# Fitting a nanobody to a phage tail protein

A surface that mixes exposed hydrocarbon with charged groups asks two things of a binder: it must cover the greasy patches closely, and it must leave each nearby charge either in water or beside a suitable partner. This site on a phage tail protein from Enterobacteriaceae posed that problem. Its helices displayed alanine, leucine and isoleucine beside acidic side chains, while an adjoining loop offered both nonpolar surface and hydrogen-bonding groups.

Target sequence: MNKKYALVENNVVVNTTLWDGVSQWSPENGIAIPAGNDVGIGWLYADGVFTDPDINDPDLTNEEKRKNALLILSVEYKNDITELNTAWLSAAVSDGINKTSKKDAVIAQINERKTKYSTDRAAIIAQYPEE

Starting nanobody (VHH) sequence: QVQLQESGGGLVQAGGSLRLSCTASGRTLTLYAVGWFRQAPGKEREFVATVSGLGGSTDYADSVKGRFTISRDNAKNTVYLQMNSLKPEDTAVYYCAASSLLTTTRPGDYDYWGQGTQVTVSS

Here is the predicted structure of the unmutated complex.
Amino acid sequence: MNKKYALVENNVVVNTTLWDGVSQWSPENGIAIPAGNDVGIGWLYADGVFTDPDINDPDLTNEEKRKNALLILSVEYKNDITELNTAWLSAAVSDGINKTSKKDAVIAQINERKTKYSTDRAAIIAQYPEE
Amino acid sequence: QVQLQESGGGLVQAGGSLRLSCTASGRTLTLYAVGWFRQAPGKEREFVATVSGLGGSTDYADSVKGRFTISRDNAKNTVYLQMNSLKPEDTAVYYCAASSLLTTTRPGDYDYWGQGTQVTVSS
């Protein structure tokens, strides 16, 4: 019977998956922890408790909101770059020795994603400036 | 990929209320601008409401101001549209949409769209 598991690295949920808890499988990094349906990517995990890094709570300081938003952004960026790196490897195999067209297209996607990350990071800092 | 699923549509009498929900899978909506759009038969799709991914700022079409409220619950990865004082003119298919931009009010900036939910307001 498959249940939802959160994949946790360094106290952060970096992904979620369905797993029966017994089949031969383990995450590449971190640990898999049973998680309720509401647990999402970017949540914190410590001492058996999942915590939502909310940025809309009016009781949070700008520093707390900035930290939480940057955490979510970094996790999404890492996942996207990991997926694009895998796509680059597949494109390189498909191109073979004498072609570059498919891997160059993936490099362009990687560069675009890096630009988006820089833009979003600057927007978060502007929205929640240091005091 | 972000996949969006609307719910809460239906038939309601004029003056009544409905709450639409838009739940996402694949990504957390926290850093996405999310909007509601609607399309009546024979008309163009029109903007209804949006909530930003940062700061939580909202914007509304003039035709719905004071009657509709957009809100988000990042913990449930869900955005709501509370529709009060409904009029027959509000009858349409309502679409939830999300933009990878942190803030936007332009329909052209929305990259991910739900399938739509029908709202019918009888006189």
């Amino acid at each position: 019977m498959n249940k939802k598991y959160a994949l946790v690295e360094n106290n952060v949920v970096v992904n979620t998956t369905l797993w029966d808890g017994v089949s031969q499988w383990s995450p590449e990094n971190g640990i898999a922890i049973p998680a309720g349906n509401d647990v999402g990517i970017g949540w914190l995990y410590a001492d058996g408790v999942f915590t939502d890094p909310d940025i809309n709570d009016p009781d949070l300081t700008n520093e707390e909101k900035r930290k939480n938003a940057l955490l979510i952004l970094s996790v999404e960026y890492k996942n996207d770059i990991t997926e694009l790196n895998t796509a680059w490897l597949s494109a390189a195999v498909s191109d073979g020795i004498n072609k570059t067209s498919k891997k160059d297209a993936v490099i362009a996607q990687i560069n675009e994603r890096k630009t988006k990350y820089s833009t979003d990071r600057a927007a978060i800092i502007a929205q929640y400036p240091e005091e | 990929q972000v996949q969006l699923q609307e719910s809460g549509g239906g038939l309601v009498q004029a003056g009544g209320s409905l709450r639409l929900s838009c739940t996402a899978s694949g990504r957390t909506l926290t850093l996405y601008a999310v909007g509601w759009f609607r399309q009546a038969p024979g008309k163009e799709r029109e903007f209804v409401a949006t909530v930003s991914g940062l700061g939580g700022s909202t914007d509304y079409a003039d035709s719905v101001k004071g009657r509709f409220t957009i809100s988000r619950d990042n913990a449930k990865n869900t955005v709501y549209l509370q529709m009060n004082s409904l009029k027959p003119e509000d009858t349409a298919v309502y679409y939830c949409a999300a933009s990878s931009l942190l803030t936007t009010t332009r329909p052209g900036d929305y990259d991910y769209w739900g399938q739509g939910t029908q709202v019918t307001v009888s006189s």

All structures and binding effects here are model predictions, and experiments might show something different. Residues are numbered sequentially along each chain, not by an antibody scheme.

At the start, Arg27 in the binder's CDR1 formed a salt bridge with target Asp80. Binder Thr30 lay against target Ile55 and Ile72, and binder Leu31 against target Ile72 and Leu73. In CDR2, Leu54 covered target Ala123, Ile124 and Gln127, and the Gly55 backbone hydrogen-bonded to target Tyr128. Each design below was made from the best one so far, called the incumbent, and compared with it.

## 1. T28N/G56T

For the binder in complex with the target, T28N/G56T was predicted to be an affinity-reducing change. In CDR1, Thr28 had grazed target Ile41 and Glu76, and in CDR2, Gly56 had just reached target Asn56. The variant could not be placed reliably, so its new contacts were unknown. A branched threonine may have restricted a turn that relied on glycine's flexibility, but the two replacements were not separated. The starting design remained the incumbent.

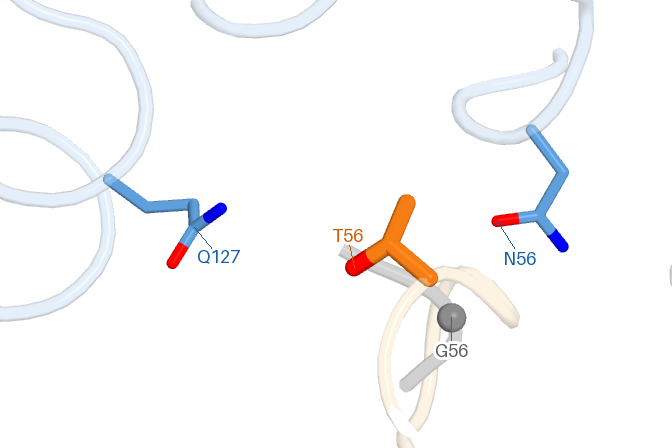
G56T is overlaid on the earlier pose near target Asn56 and Gln127, with the old side chain gray, the new one orange and target residues blue. The close-ups each come from a single predicted structure, whose polar contacts are dashed; the text counts only contacts that most of the models share.

## 2. L101A/R106P

The prediction for L101A/R106P was that binding went up. Neither CDR3 position held a steady target contact before or after, but binder Leu102 gained packing against target Ile124. The benefit therefore seemed indirect: trimming a leucine, stiffening the backbone with proline, or both may have helped the loop present Leu102. Both replacements were carried forward.

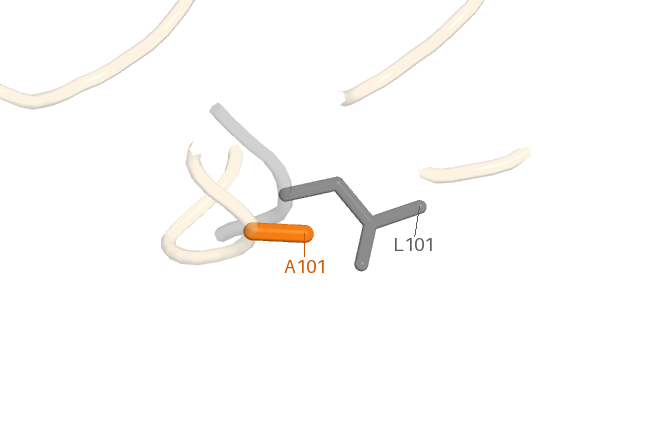
L101A is shown with no target residue close enough to draw.

## 3. R27S/T30K/L54N

Variant R27S/T30K/L54N was modelled as strongly affinity-lowering. Binder Arg27 had paired with target Asp80 and hydrogen-bonded to the backbone of target Glu76, while binder Thr30 and Leu54 had covered largely nonpolar patches. No dependable pose emerged. Serine could not supply the salt bridge, and lysine and asparagine probably made poor partners for hydrocarbon, since burying them means stripping away their water. The incumbent stayed.

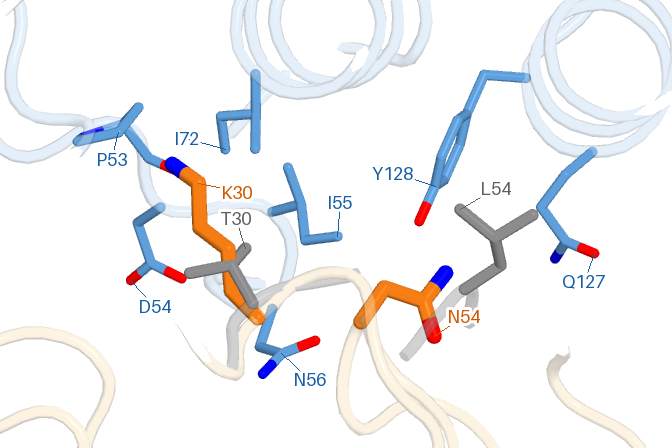
L54N and T30K are laid onto the earlier pose among target Ile55, Ile72, Gln127 and Tyr128.

## 4. T28I/L31V/G56N

In the computed complex, T28I/L31V/G56N was a change that greatly reduced affinity. Binder Leu31 had nestled against target Ala69, Ile72 and Leu73, whereas binder Thr28 and Gly56 had made only glancing contacts. The variant's position was uncertain. Valine is shorter than leucine and branches closer to the backbone, so it may have fallen short of the helix, although either accompanying replacement could have contributed. None was kept.

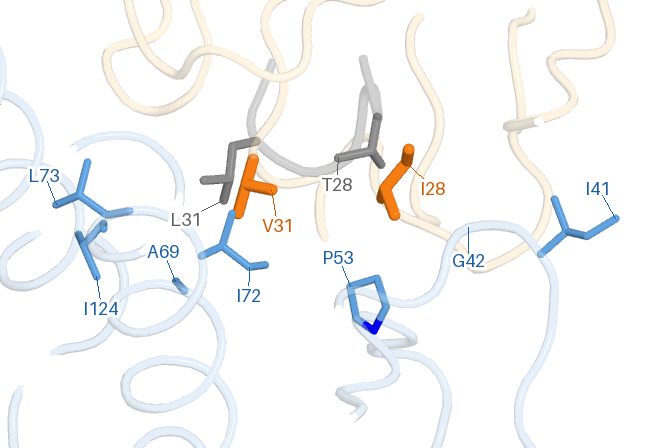
L31V and T28I appear with target Ile41, Ala69, Ile72 and Leu73.

## 5. L31V/L54M/L102Q

For L31V/L54M/L102Q, predicted binding was sharply down. Three binder leucines changed together: Leu31 at the target helix bearing Ile72, Leu54 at target Ala123, Ile124 and Gln127, and Leu102 at target Asp120 and Ile124. The design found no convincing fit and was dropped. A shorter side chain, a more flexible one and a polar one plausibly loosened the packing across both helices.

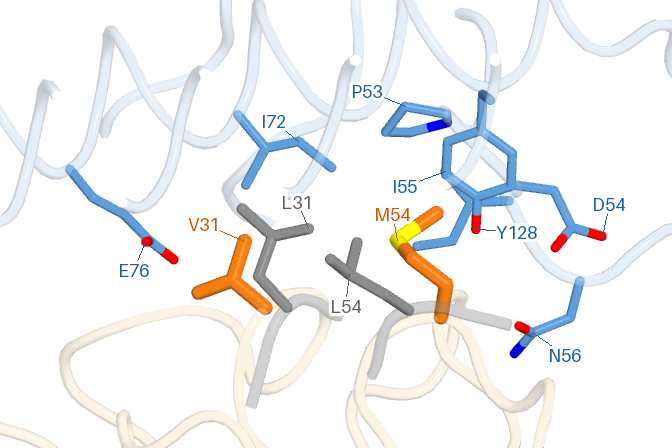
L54M and L31V are superimposed on the earlier pose beside target Ile55, Asn56, Ile72 and Tyr128.

## 6. L31N/L54P/S100A

Variant L31N/L54P/S100A was predicted to lower affinity by a wide margin. The same CDR1 and CDR2 leucines were removed, along with binder Ser100, whose backbone had hydrogen-bonded to target Lys116. No trustworthy pose was obtained. Alanine can in principle keep a backbone bond, so the likelier causes were a polar amide facing a greasy patch and a proline constraining CDR2. The incumbent was retained.

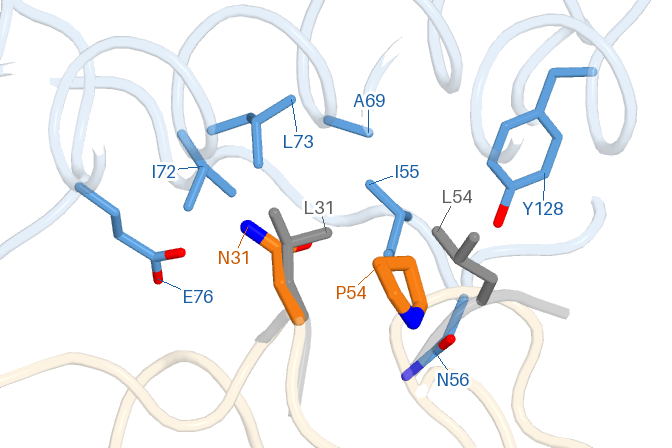
L31N and L54P are set on the earlier pose near target Ala69, Ile72, Leu73 and Tyr128.

## 7. T28G/Y32R

For the bound nanobody, T28G/Y32R was computed to be a strongly affinity-reducing change. Binder Thr28 had brushed target Ile41, Ile72 and Glu76, and binder Tyr32 had only skimmed that glutamate. Such light contacts did not explain so large a loss, and the variant had no reliable placement. Perhaps the shape of CDR1 suffered. Offering an arginine near an acid was not enough in this pairing, which was discarded.

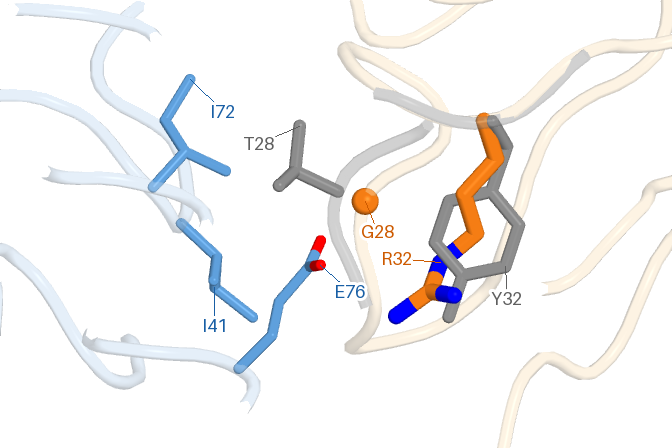
T28G and Y32R are overlaid on the earlier pose with target Ile41, Ile72 and Glu76.

## 8. T28N/T30V/A33P

The prediction for T28N/T30V/A33P was that binding went sharply up. Binder Thr30 had rested on target Ile55 and Ile72, and Val30 now rested on target Pro53 and Ile55. Valine has nearly threonine's shape with a methyl in place of the hydroxyl, which plausibly suited these nonpolar partners. Binder Asn28 stayed peripheral, grazing target Leu44 and Glu76, and binder Pro33, like the alanine before it, made no steady contact.

Unchanged binder residues also gained: Arg27 added a salt bridge to target Glu76, Tyr32 packed against that glutamate, and the Gly53 backbone hydrogen-bonded to target Asn56. Proline may have helped organize CDR1, but no single replacement could take the credit, and T28N had also been part of the unsuccessful design 1. All three entered the new incumbent.

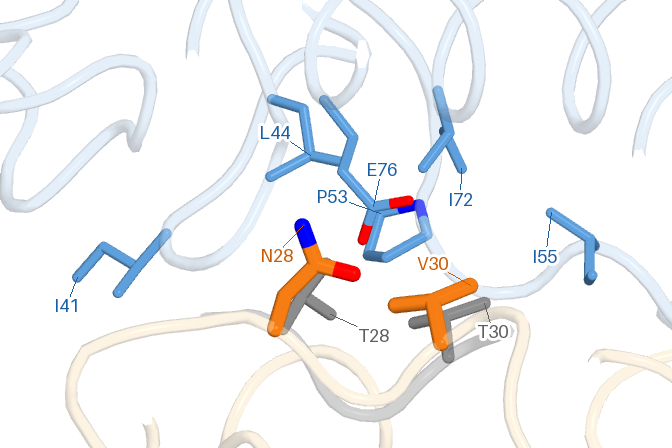
T30V and T28N are shown with target Leu44, Pro53, Ile55, Ile72 and Glu76.

## 9. R27G/L31I/L102F

Variant R27G/L31I/L102F was modelled as severely affinity-lowering. Binder Arg27 had bridged target Glu76 and Asp80, a role glycine could not fill. The other replacements stayed hydrophobic but altered the shapes presented to target Ile72 and Ile124 and their neighbors. With no credible pose, lost charge pairing could not be distinguished from poor packing. The incumbent held.

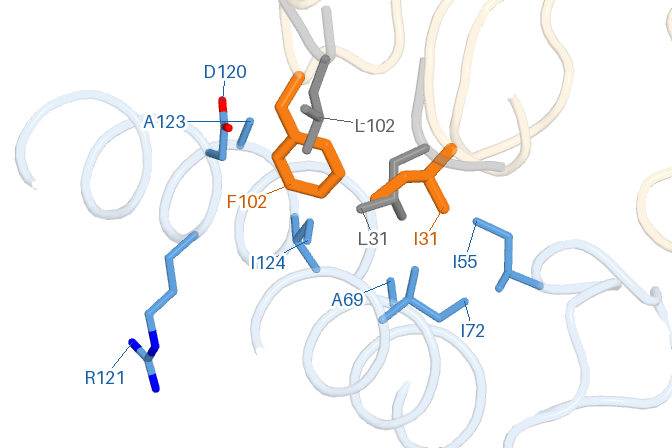
L31I and L102F are placed on the earlier pose near target Ala69, Ile72, Asp120 and Ile124.

## 10. V30I/L31E

In complex with the target, V30I/L31E was expected to reduce affinity greatly. Binder Val30 had fitted against target Pro53 and Ile55, and binder Leu31 against target Ala69, Ile72 and Leu73. The new contacts could not be established. Burying a carboxylate on that nonpolar helix face seemed the larger liability, though isoleucine's extra carbon may also have crowded the target loop. Neither replacement was adopted.

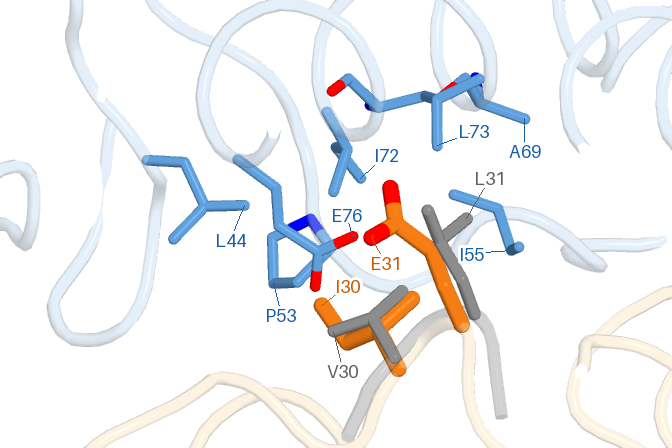
L31E and V30I are laid over the earlier pose beside target Pro53, Ile55, Ile72 and Leu73.

## 11. G53N/L102M

For G53N/L102M, computed binding fell steeply. Binder Gly53 had bonded through its backbone to target Asn56, and binder Leu102 had lain against target Asp120 and Ile124. The variant lacked a well-defined pose and was set aside. Adding a side chain may have displaced the CDR2 backbone, while flexible methionine may have reproduced leucine's packing poorly.

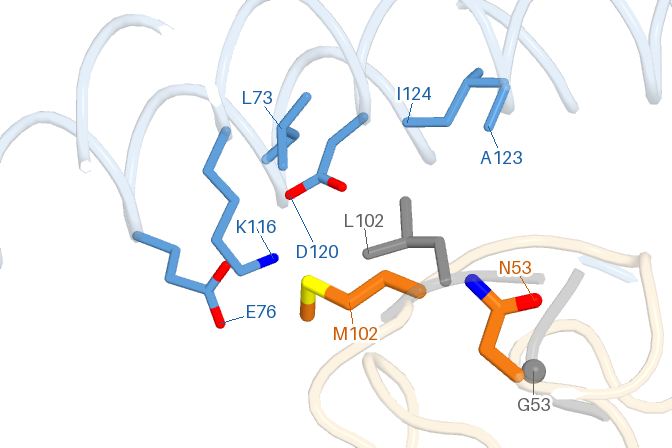
L102M and G53N are mapped onto the earlier pose with target Leu73, Glu76, Asp120 and Ile124.

## 12. S52P/S57K/P106R

Variant S52P/S57K/P106R was predicted to be heavily affinity-lowering. None of these binder positions had touched the target consistently, and the variant could not be positioned with confidence, so contacts offered no explanation. Proline might have distorted CDR2, or restoring Arg106 might have undone a helpful CDR3 conformation from design 2. The incumbent was unchanged.

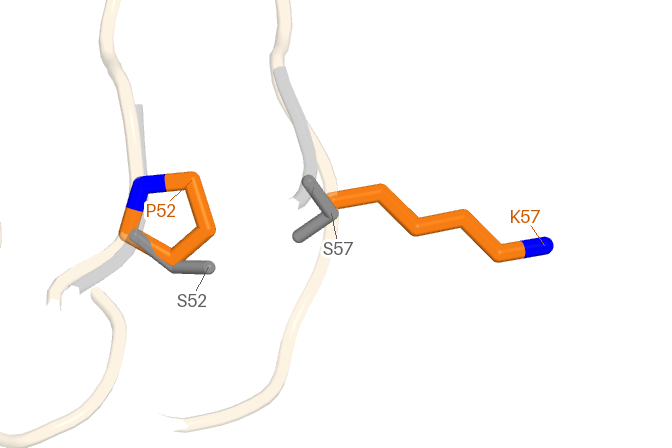
S57K and S52P are overlaid on the earlier pose, with no target residue near enough to appear.

## 13. L31F/G53R

In the modelled complex, L31F/G53R was a strongly affinity-reducing change. Both replacements added bulk, one where binder Leu31 had met target Ala69, Ile72 and Leu73, the other where binder Gly53 had bonded to target Asn56. No reliable arrangement was found. Crowding was a reasonable inference, since even a hydrophobic ring needs room to lie against a hydrophobic patch. The design was not kept.

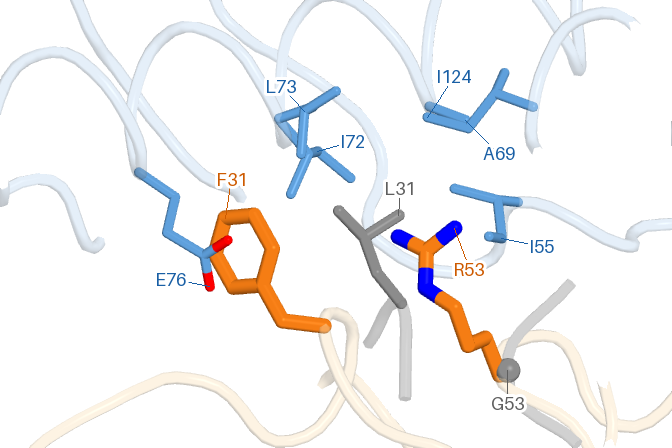
L31F and G53R are superimposed on the earlier pose among target Ile55, Ala69, Ile72 and Leu73.

## 14. R27Y/N28F

The prediction for R27Y/N28F was that binding went down. Binder Tyr27 made no steady contact, forfeiting arginine's salt bridges to target Glu76 and Asp80. Binder Phe28 packed against target Val12, Leu44 and Glu76, where asparagine had touched only lightly. Meanwhile, target Ala123 lost contact with binder Leu54 and gained it with binder Leu102. The added aromatic packing apparently did not repay the lost charge pairing, and the incumbent stayed.

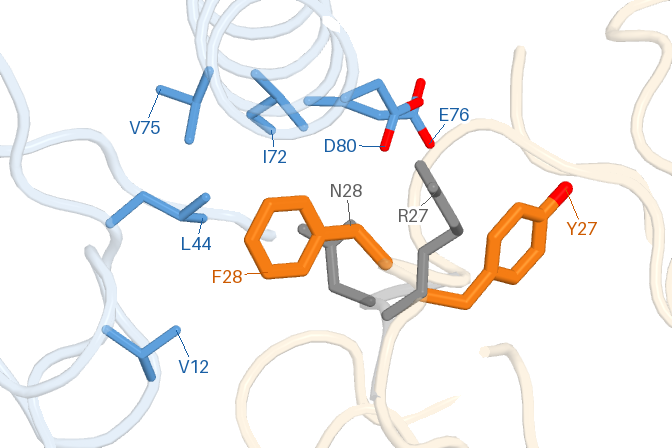
N28F and R27Y appear with target Val12, Leu44, Glu76 and Asp80.

## 15. V30S/G53K/S100N

Variant V30S/G53K/S100N was computed to lower affinity greatly. Binder Val30 had covered target Pro53 and Ile55, while the backbones of binder Gly53 and Ser100 had bonded to target Asn56 and Lys116, respectively. The new pose was unresolved. Serine probably gave up nonpolar packing, and lysine, like asparagine and arginine before it, may not have fitted in glycine's place. Nothing was carried forward.

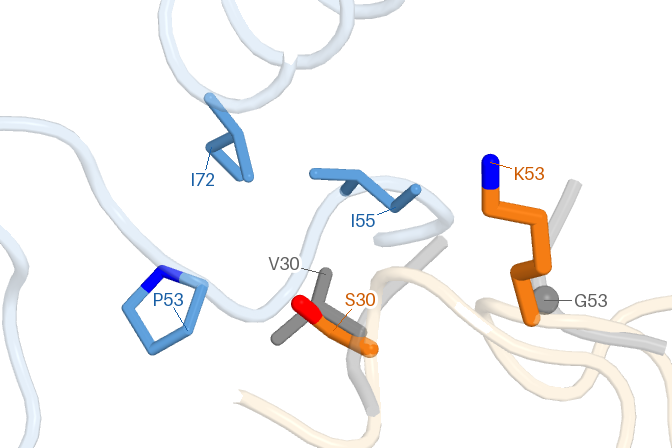
G53K and V30S are set onto the earlier pose near target Pro53, Ile55 and Ile72.

## 16. L31W/G55K

For the bound nanobody, L31W/G55K was predicted to be a severely affinity-reducing change. Binder Leu31 had sat on the target helix around Ile72, and the backbone of binder Gly55 had hydrogen-bonded to target Asn56 and Tyr128. The variant gave no dependable complex and was discarded. Tryptophan may have been the wrong shape for the patch, and lysine may have prevented the close approach those backbone bonds required.

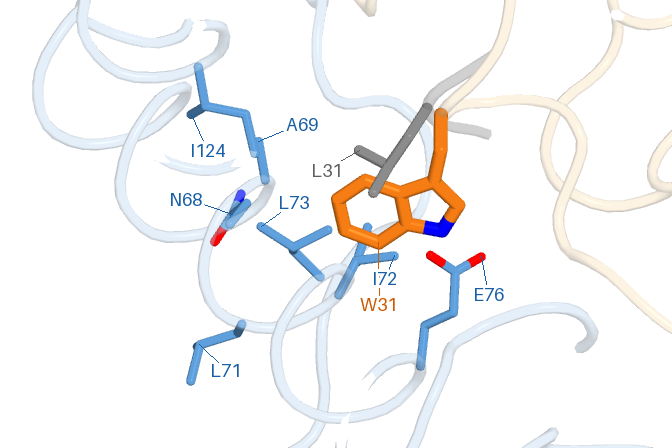
L31W is laid onto the earlier pose beside target Ala69, Ile72, Leu73 and Glu76.

## 17. V30W/L31M/L54T

For V30W/L31M/L54T, modelled binding was far down. Binder Val30, Leu31 and Leu54 had packed around target Ile55, Ile72 and Ile124, respectively, and their successors could not be located with any certainty. A bulky ring, a flexible chain and a short, partly polar branch probably matched these surfaces less closely. The incumbent remained.

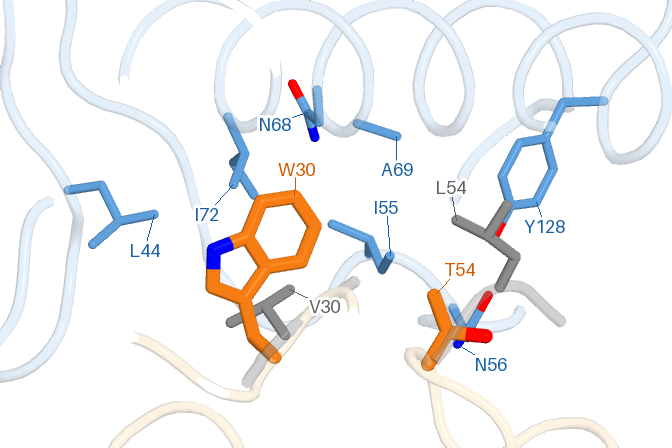
L54T and V30W are overlaid on the earlier pose with target Leu44, Ile55, Ile72 and Tyr128.

## 18. Y32F/G56A

Variant Y32F/G56A was predicted to be strongly affinity-lowering. Binder Tyr32 had both packed against and hydrogen-bonded to target Glu76, whereas Phe32, lacking the hydroxyl, held no steady contact. Binder Ala56 pressed on target Asn56, which glycine had only grazed, but binder Gly55 lost its backbone bond to that residue. Framework Asn74 also lost its hydrogen bond to the backbone of target Pro53, and binder Arg27 came near the like charge of target Arg113. Two tiny replacements thus seemed to unsettle a wider polar network, and neither was kept.

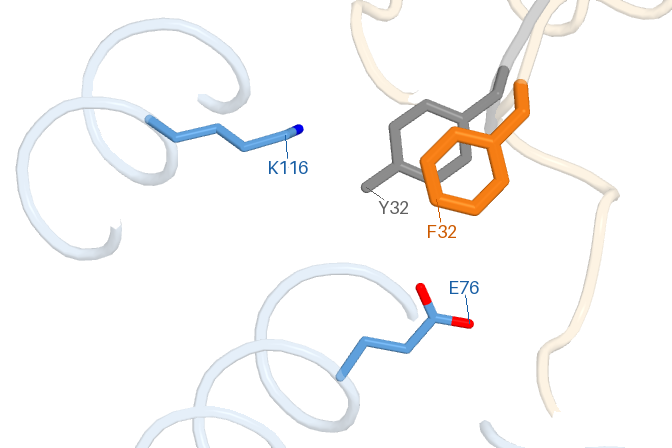
Y32F is shown with target Glu76 and Lys116.

## What this target wants from a binder

The best design overall was design 8, which carried T28N/T30V/A33P/L101A/R106P and was predicted to bind far better than the starting nanobody.

Final sequence: QVQLQESGGGLVQAGGSLRLSCTASGRNLVLYPVGWFRQAPGKEREFVATVSGLGGSTDYADSVKGRFTISRDNAKNTVYLQMNSLKPEDTAVYYCAASSALTTTPPGDYDYWGQGTQVTVSS

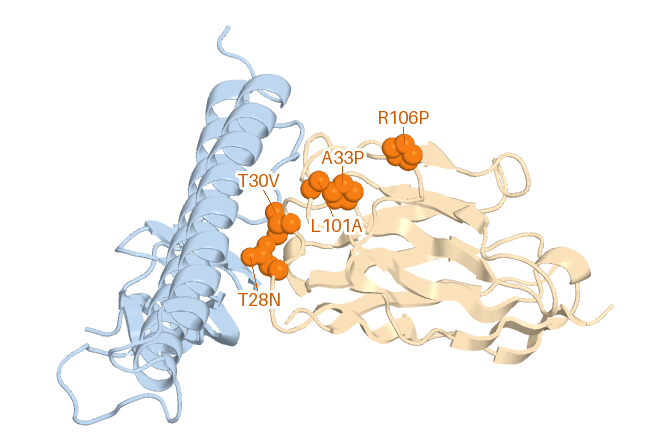
The whole final complex shows the target in pale blue and the binder in pale orange, with side chains that differ from the start as orange spheres.

The predictions favored aliphatic side chains of particular shapes on the nonpolar patches: binder Val30 against target Pro53 and Ile55, binder Leu31 against target Ala69, Ile72 and Leu73, and binder Leu54 and Leu102 around target Ile124. Beside that core, they favored a positive charge, binder Arg27, for target Glu76 and Asp80, and a hydroxyl-bearing ring, binder Tyr32, for the same glutamate.

Backbone chemistry completed the interface. The predictions favored keeping glycine at binder positions 53, 55 and 56, around target Asn56 and Tyr128, along with binder Ser100 at target Lys116 and binder Asn74 at target Pro53. They also favored the combinations containing binder Pro33, Ala101 and Pro106, which may have shaped the loops without steadily touching the target.

Because replacements always came in groups, the cautions apply to patterns more than to single residues. The predictions argued against removing the binder's Arg27 or the Tyr32 hydroxyl, adding side chains to the CDR2 glycines, and exchanging the contact leucines for either polar residues or hydrophobic ones of another shape.